The target was a DUF6334 family protein from Methylocystis.

Target sequence: MNSERFERNRDSDLDIRQLAHQEISGIRLYGAVDSPSADGVLLELQDSSVSIAINHDDDSLYWKKGNIFPQDDGQIEKTTTGLQNYFGVIVFIWAMRNQGGCLDALQIEVLSKEGGYKTLQFMGAASMISLHSLVAMPVELLAP

Starting binder sequence: GITITAHLLVKVQNYDKPLTITAISDEGHKVIKTVKTDNASEANPFVKVELDLEVGEDYDVIVKNGDDVYEYEPFQ

The predicted pose of the binder on its target:
């Protein structure tokens, strides 16, 4: 792996690998008021925050320092349950590129403050970010 | 060396084909694994893959599911 793969992502302003070993203290989801789904994720860390967003042209994910959500539109914070299970120290980060080279998933594994290792995947598709986890039925775990 | 089990969620797109995983580190360590997909469906398309990876090594991970190919890059 080398840094050139992440530098080709024009929309990002940080190397996501920098999140390894940092502690997640919060996860907030954002999306359009009339949608049950998110298209933005805010990871709150000890001393910073990182936004995970979707490029609506190709459904690739990108990341920005700080909170870039609901600054000037109808994007609202979504109500969630269960996201505190994923607060803790990040032990793995996985970036997934499909055959076409698009970054369409970011997965983190944390040592959770709730106990044990937990995995959370953010997947970009259809101009949305879906959340998936390592349980038998993961799709409903993260959003009511 | 010292290994850690990494957990990868793979969305199965070809339900009648297994997953074939190849992980290769910069130091030449190689993990090859085949994982059944018979519990995956359109309603629950995710399969857990566990990989024992050498701590401190960077891996390139390729997952094949029939003709579908995904590339994953773990960071630790």
């Amino acid at each position: 792996m080398n840094s050139e793969r992440f530098e080709r992502n024009r929309d990002s302003d940080l190397d996501i690998r920098q999140l390894a070993h940092q502690e997640i203290s919060g996860i907030r989801l954002y999306g359009a008021v009339d949608s049950p789904s998110a298209d933005g994720v805010l990871l709150e860390l000890q001393d910073s925050s990182v936004s995970i967003a979707i490029n609506h042209d190709d459904d690739s994910l990108y990341w920005k320092k700080g909170n870039i959500f609901p600054q000037d539109d109808g994007q609202i914070e979504k109500t969630t349950t269960g996201l505190q299970n994923y607060f803790g120290v990040i032990v793995f980060i996985w970036a997934m590129r499909n055959q076409g080279g698009c970054l369409d998933a970011l997965q983190i594994e944390v040592l959770s403050k709730e106990g044990g290792y937990k995995t959370l995947q953010f997947m970009g598709a259809a101009s949305m970010i879906s959340l998936h986890s390592l349980v038998a039925m993961p799709v409903e775990l993260l959003a009511p | 060396g010292i290994t850690i089990t990494a957990h990868l969620l793979v969305k199965v797109q070809n339900y009648d084909k297994p997953l074939t995983i190849t992980a290769i580190s910069d130091e030449g360590h190689k993990v090859i694994k085949t994982v059944k997909t018979d519990n995956a469906s359109e309603a629950n398309p995710f399969v857990k893959v566990e990989l024992d990876l050498e701590v401190g090594e960077d891996y390139d991970v390729i997952v094949k599911n029939g003709d579908d190919v995904y590339e994953y890059e773990p960071f630790q």

All structures and binding outcomes described here were computed, not measured in an assay.

With L9K/Y72H/Q76N, the binder's predicted association with the target deteriorated sharply. Binder Leu9 had rested against target Gln121, His132, Ser133 and Leu134, Tyr72 against target Trp94 and Met96, and Gln76 against target Phe92. The mutant could not be placed reliably, perhaps because two largely nonpolar contacts became more polar. The starting design remained the parent sequence, on which further mutations were made.

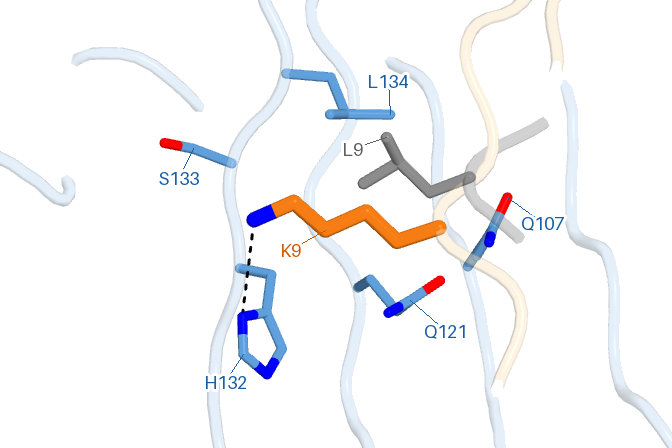
L9K is shown with the old side chain gray, the new one orange, and target Gln107, Gln121, His132, Ser133 and Leu134 blue. In every panel, a dashed line is a polar contact in that particular model; some don't hold up in repeat predictions, and the text doesn't count them.

Modelled engagement of the target by the H7D/L9F/Y70E mutant waned. Binder His7 had hydrogen-bonded to target Glu109, which an aspartate might repel. Phenylalanine added bulk at binder position 9, while Tyr70 had only grazed target Arg97. No dependable structure emerged to separate these effects.

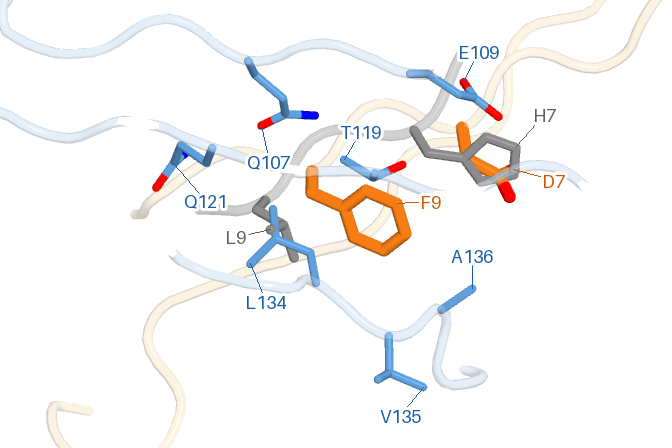
L9F and H7D are shown near target Gln107, Glu109, Gln121 and Leu134.

Owing to L51H, the predicted complex weakened, and its arrangement became uncertain. Binder Leu51, on strand 4, had scarcely reached target Trp94, so lost contact explains little. A polar ring may have disturbed the binder's own packing.

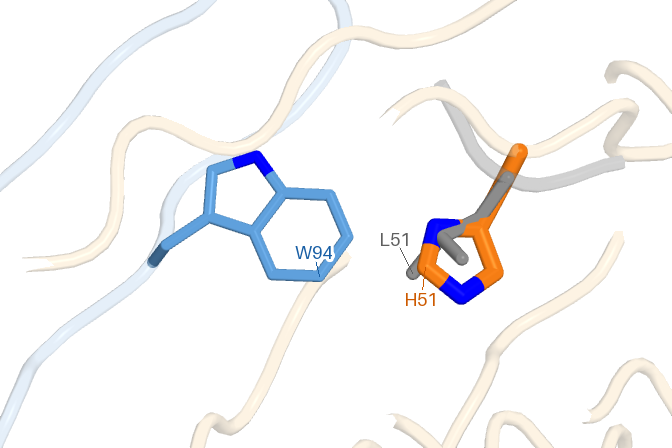
L51H is shown beside target Trp94.

With I4Q/F46R, the computed association improved, and this mutant became the parent sequence. Binder Gln4 lay against target Phe92, as isoleucine had. Binder Phe46 had touched target Met123 and His132; arginine kept the latter contact and hydrogen-bonded to target Gln121 and His132. Backbone hydrogen bonds also appeared from binder His7 and Val69 to target Thr119 and Gln99, respectively. The added bonding may have helped, though neither mutation was tested alone.

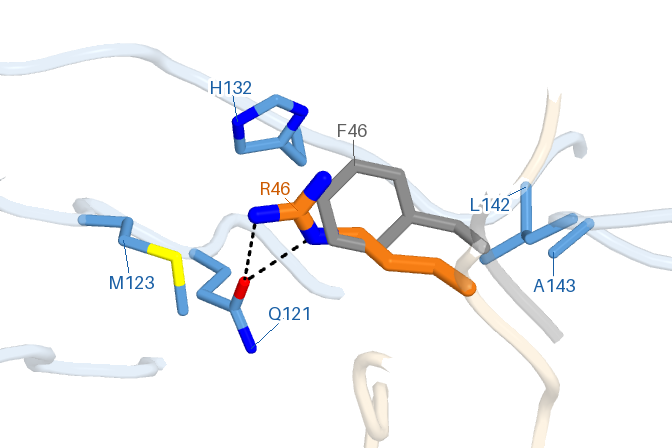
F46R is shown with target Gln121, Met123 and His132.

Predicted engagement by the A6L/F75Y mutant waned steeply, leaving no trustworthy placement. Binder Ala6 had sat against target Phe92, and Phe75 had brushed target Arg17 and Ile93. Leucine may have crowded strand 1, but either mutation could have contributed.

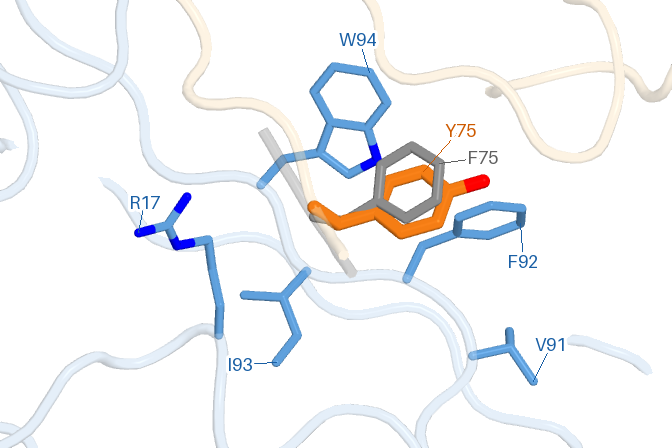
F75Y is shown near target Arg17, Phe92, Ile93 and Trp94.

Owing to A40M, the modelled complex weakened. The binder sat differently, yet neither residue at this loop position touched the target consistently, so the contacts offer no explanation.

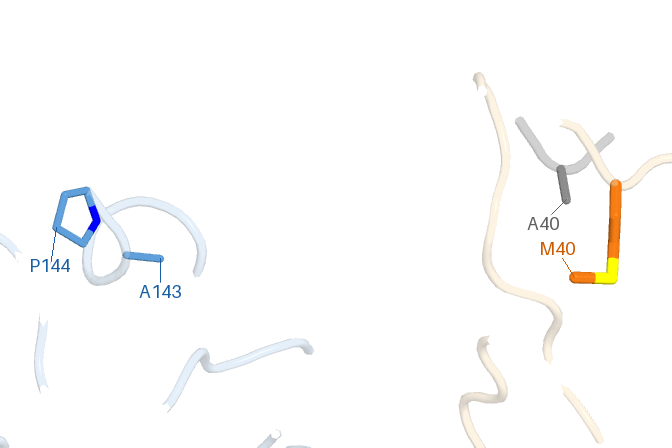
A40M is shown with target Ala143 and Pro144.

With A6R/D60E, the predicted association deteriorated. Binder Arg6 stayed against target Phe92 and added a salt bridge to target Glu109, while Glu60 preserved a bridge to target Arg5. However, binder Gln4 left target Phe92, and His7 lost its packing against target Glu109 and its bond to target Thr119. The new charge pair apparently did not repay the disturbance to its neighbours.

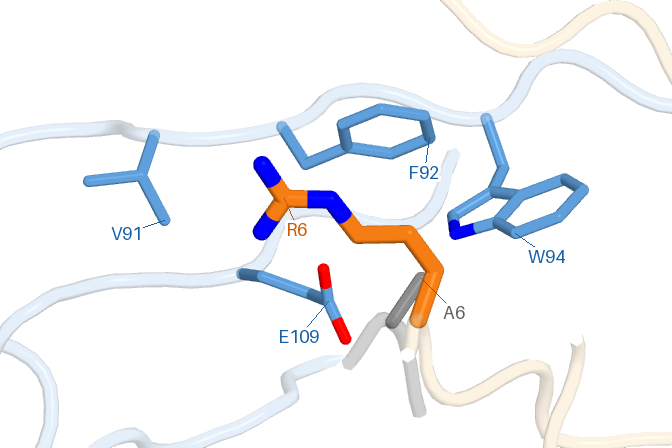
A6R is shown among target Phe92, Trp94 and Glu109.

Computed engagement by the A40G/R46Q/E73R mutant fell greatly. Binder position 40 still had no lasting contact, Gln46 kept the hydrogen bond to target Gln121 but not to His132, and Arg73 gave up glutamate's salt bridge to target Arg97. Bonds to target Thr119 and Gln99 also vanished, as did binder Glu71's bridge to target Arg5, suggesting widespread loosening.

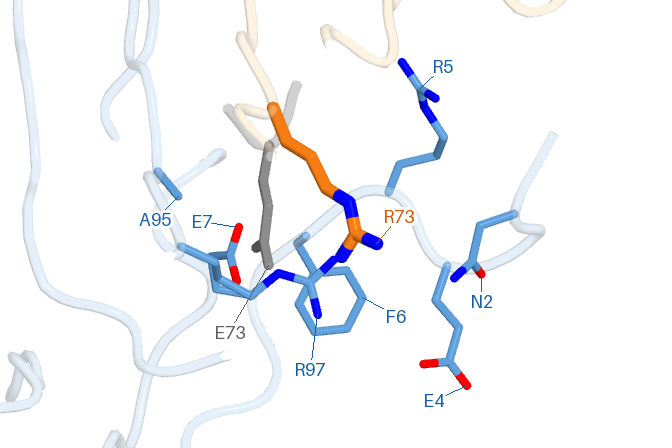
E73R is shown near target Arg5, Phe6, Ala95 and Arg97.

Owing to E73R alone, the predicted complex strengthened, and the mutation entered the parent sequence. Binder Arg73, on strand 6, retained contact with target Phe6 and the backbone bond to target Ala95, while binder Phe75 gained contact with target Glu7. The salt bridge to target Arg97 thus seemed dispensable, and the previous loss probably involved the accompanying mutations.

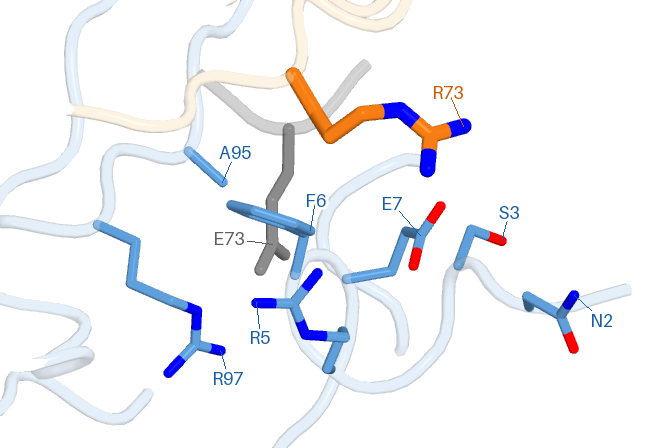
E73R is shown with target Phe6, Glu7, Ala95 and Arg97.

With L9F/L53A/D68G, the modelled association deteriorated severely, and no reliable arrangement was found. Binder Leu9 had nestled among target Gln107, Thr119, Gln121, Ser133 and Leu134, whereas binder Leu53 and Asp68 had only skimmed target Phe92 and Gln99. A rigid ring may fit the leucine's site poorly, although L9F was never isolated.

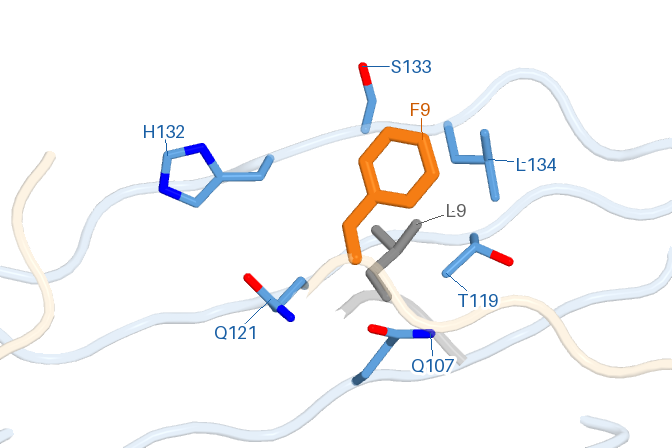
L9F is shown among target Gln107, Thr119, Gln121, Ser133 and Leu134.

Predicted engagement by the L8R/K11A/R46Q mutant dropped sharply, again without a credible structure. Binder Leu8 had lain against target Trp94, Lys11 against target Met123, and Arg46 had bonded to target Gln121 and His132. Putting a charge into one nonpolar contact while trimming away another was a plausible cause.

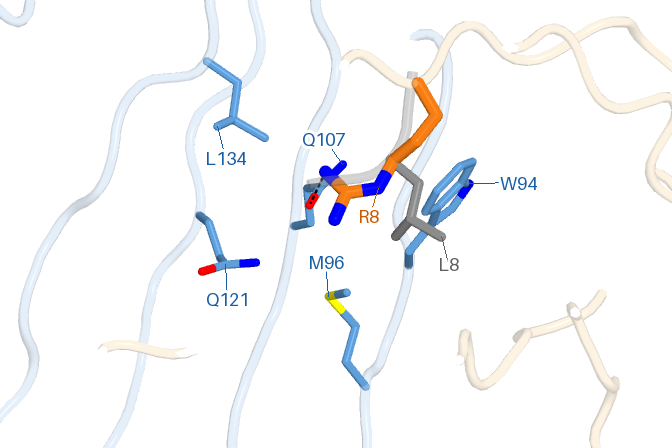
L8R is shown near target Trp94, Met96 and Gln107.

Owing to R46F/P74A/F75Y, the computed complex strengthened, and all three mutations were carried forward. Binder Phe46 exchanged arginine's hydrogen bonds for renewed contact with target Met123, and Ala74 met target Trp94 as proline had. Binder Tyr75 stayed against target Ile16 and Arg17, adding a hydrogen bond to target Glu7 and packing against target Ile93. Credit cannot be divided, but tyrosine's acceptance here casts suspicion on A6L in the earlier pairing.

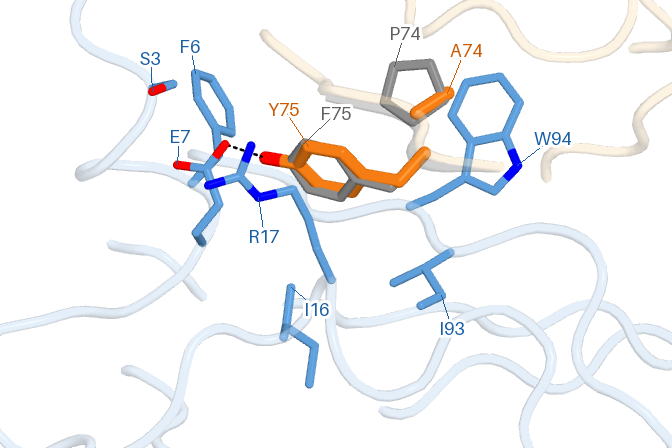
F75Y and P74A are shown with target Glu7, Ile16, Arg17, Ile93 and Trp94.

With A6I/L8I/D67E, the predicted association deteriorated greatly. Both binder isoleucines touched target Trp94, Ile6 still met target Phe92, and Glu67 kept a backbone bond to target Gln99. Yet binder His7 lost its backbone bond to target Glu109, and Leu9 its packing against target Gln121. Side chains that branch close to the backbone may have nudged strand 1 out of place.

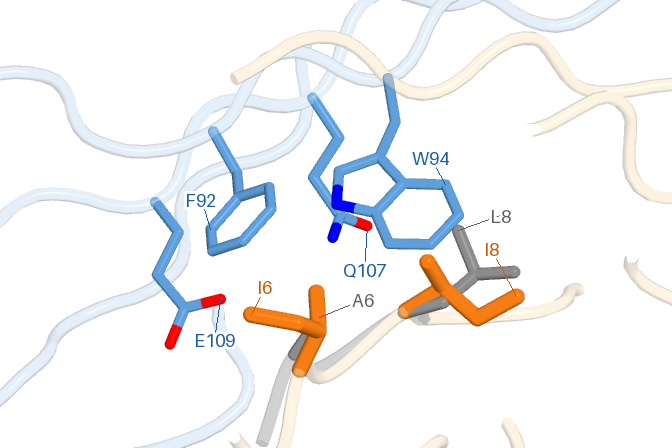
A6I and L8I are shown with target Phe92, Trp94, Gln107 and Glu109.

Modelled engagement by the A6M/D60G/D68E mutant waned. Binder Met6 kept contact with target Phe92 while binder Gln4 lost it, as had happened with A6R, again suggesting crowding. Binder Gly60 gave up a faint contact with target Met1, and Glu68 only brushed target Gln99, against which aspartate had rested.

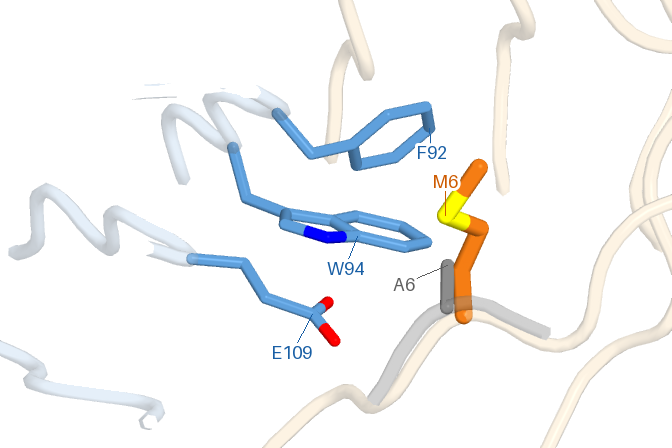
A6M is shown beside target Phe92, Trp94 and Glu109.

Owing to L53M/D67F/R73E, the predicted complex strengthened, giving a new parent sequence. Binder Met53 spanned target Phe92 and Trp94 like leucine, perhaps fitting the rings more flexibly. Binder Phe67 lost the backbone bond to target Gln99, and Glu73 kept arginine's contacts. Binder His7 regained its bond to target Thr119 and Tyr70 reached target Asn98, although Tyr75 left target Glu7. Since E73R had helped alone, its reversal need not have caused this gain.

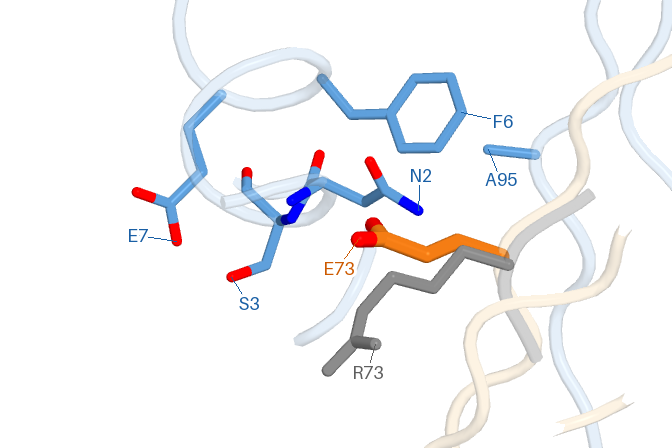
R73E is shown near target Phe6, Glu7 and Ala95.

With Q4R/M53L/D60E, the computed association deteriorated sharply. Binder Arg4 only grazed target Val91, Phe92 and Tyr117, where glutamine had lain against the phenylalanine. Binder Leu53 kept both aromatic contacts, and Glu60 gained a salt bridge to target Arg5. Binder His7 and Leu9 lost contacts with target Thr119 and Ser133, so strand 1 may again have been unsettled.

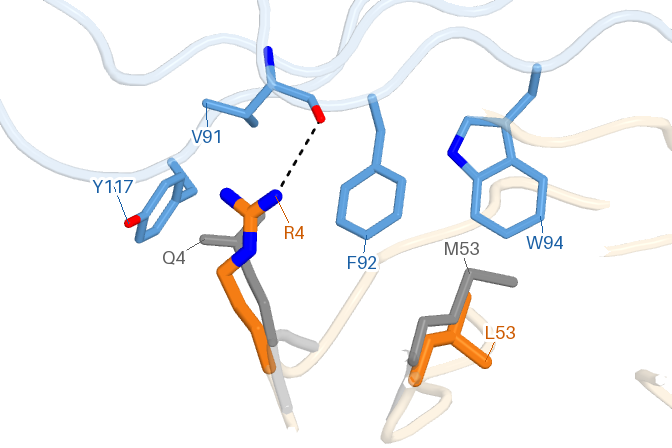
Q4R and M53L are shown with target Val91, Phe92, Trp94 and Tyr117.

Predicted engagement by the L8D/Y70D/A74N mutant waned. Binder Asp8 and Asn74 still met target Trp94, and Asp8 hydrogen-bonded to target Gln107, but binder His7 lost its backbone bond to that glutamine. Binder Asp70 hardly reached target Asn98 and Gln99, tyrosine's former partners. Polar groups probably made poor neighbours for the tryptophan ring.

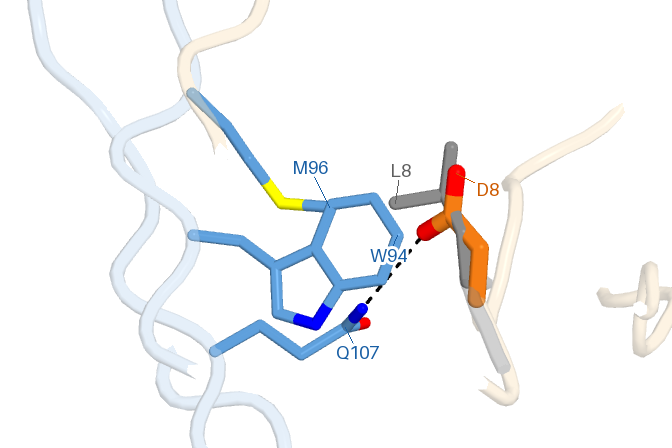
L8D is shown beside target Trp94, Met96 and Gln107.

The best design overall carried I4Q/L53M/D67F/P74A/F75Y, with positions 46 and 73 back at their starting residues, and was predicted to bind far better than the start.

Final binder sequence: GITQTAHLLVKVQNYDKPLTITAISDEGHKVIKTVKTDNASEANPFVKVELDMEVGEDYDVIVKNGFDVYEYEAYQ

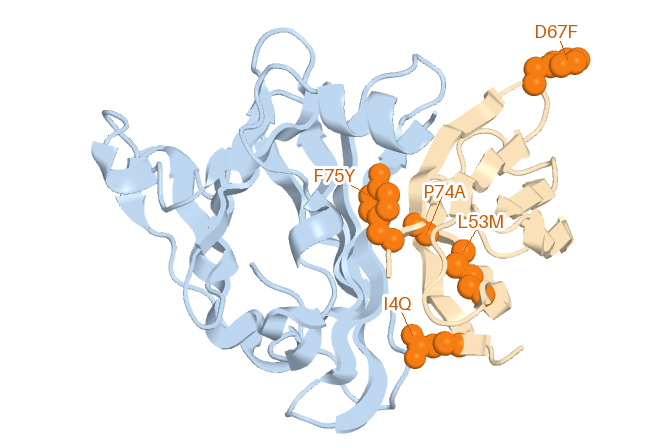
The final complex is shown with the target pale blue, the binder pale orange, and side chains that differ from the start as orange spheres.

The predictions favored a binder anchored by two strands. On strand 1, binder His7 and Leu9 made backbone hydrogen bonds to target Gln107, Glu109, Thr119 and Gln121. On strand 6, binder positions 71, 73 and 75 paired with the backbone of target Arg97, Ala95 and Ile93. Around target Phe92 and Trp94, the favored binder side chains were mostly nonpolar: a small Ala6, with Leu8, Leu51, Met53, Val61, Tyr72 and Ala74, flanked by a neutral Gln4. Histidine suited binder position 7, leucine position 9, and aromatic rings positions 70 and 75. Improved designs held phenylalanine or arginine at binder position 46, and either charge at 73.

The predictions disfavored histidine at binder position 51 and methionine at 40. On the weaker evidence of combined mutations, they also disfavored enlarging Ala6, placing a ring at position 9, or putting charges at 4, 7, 8 or 9. An extra salt bridge or hydrogen bond did not rescue mutants in which strand 1 lost its existing contacts.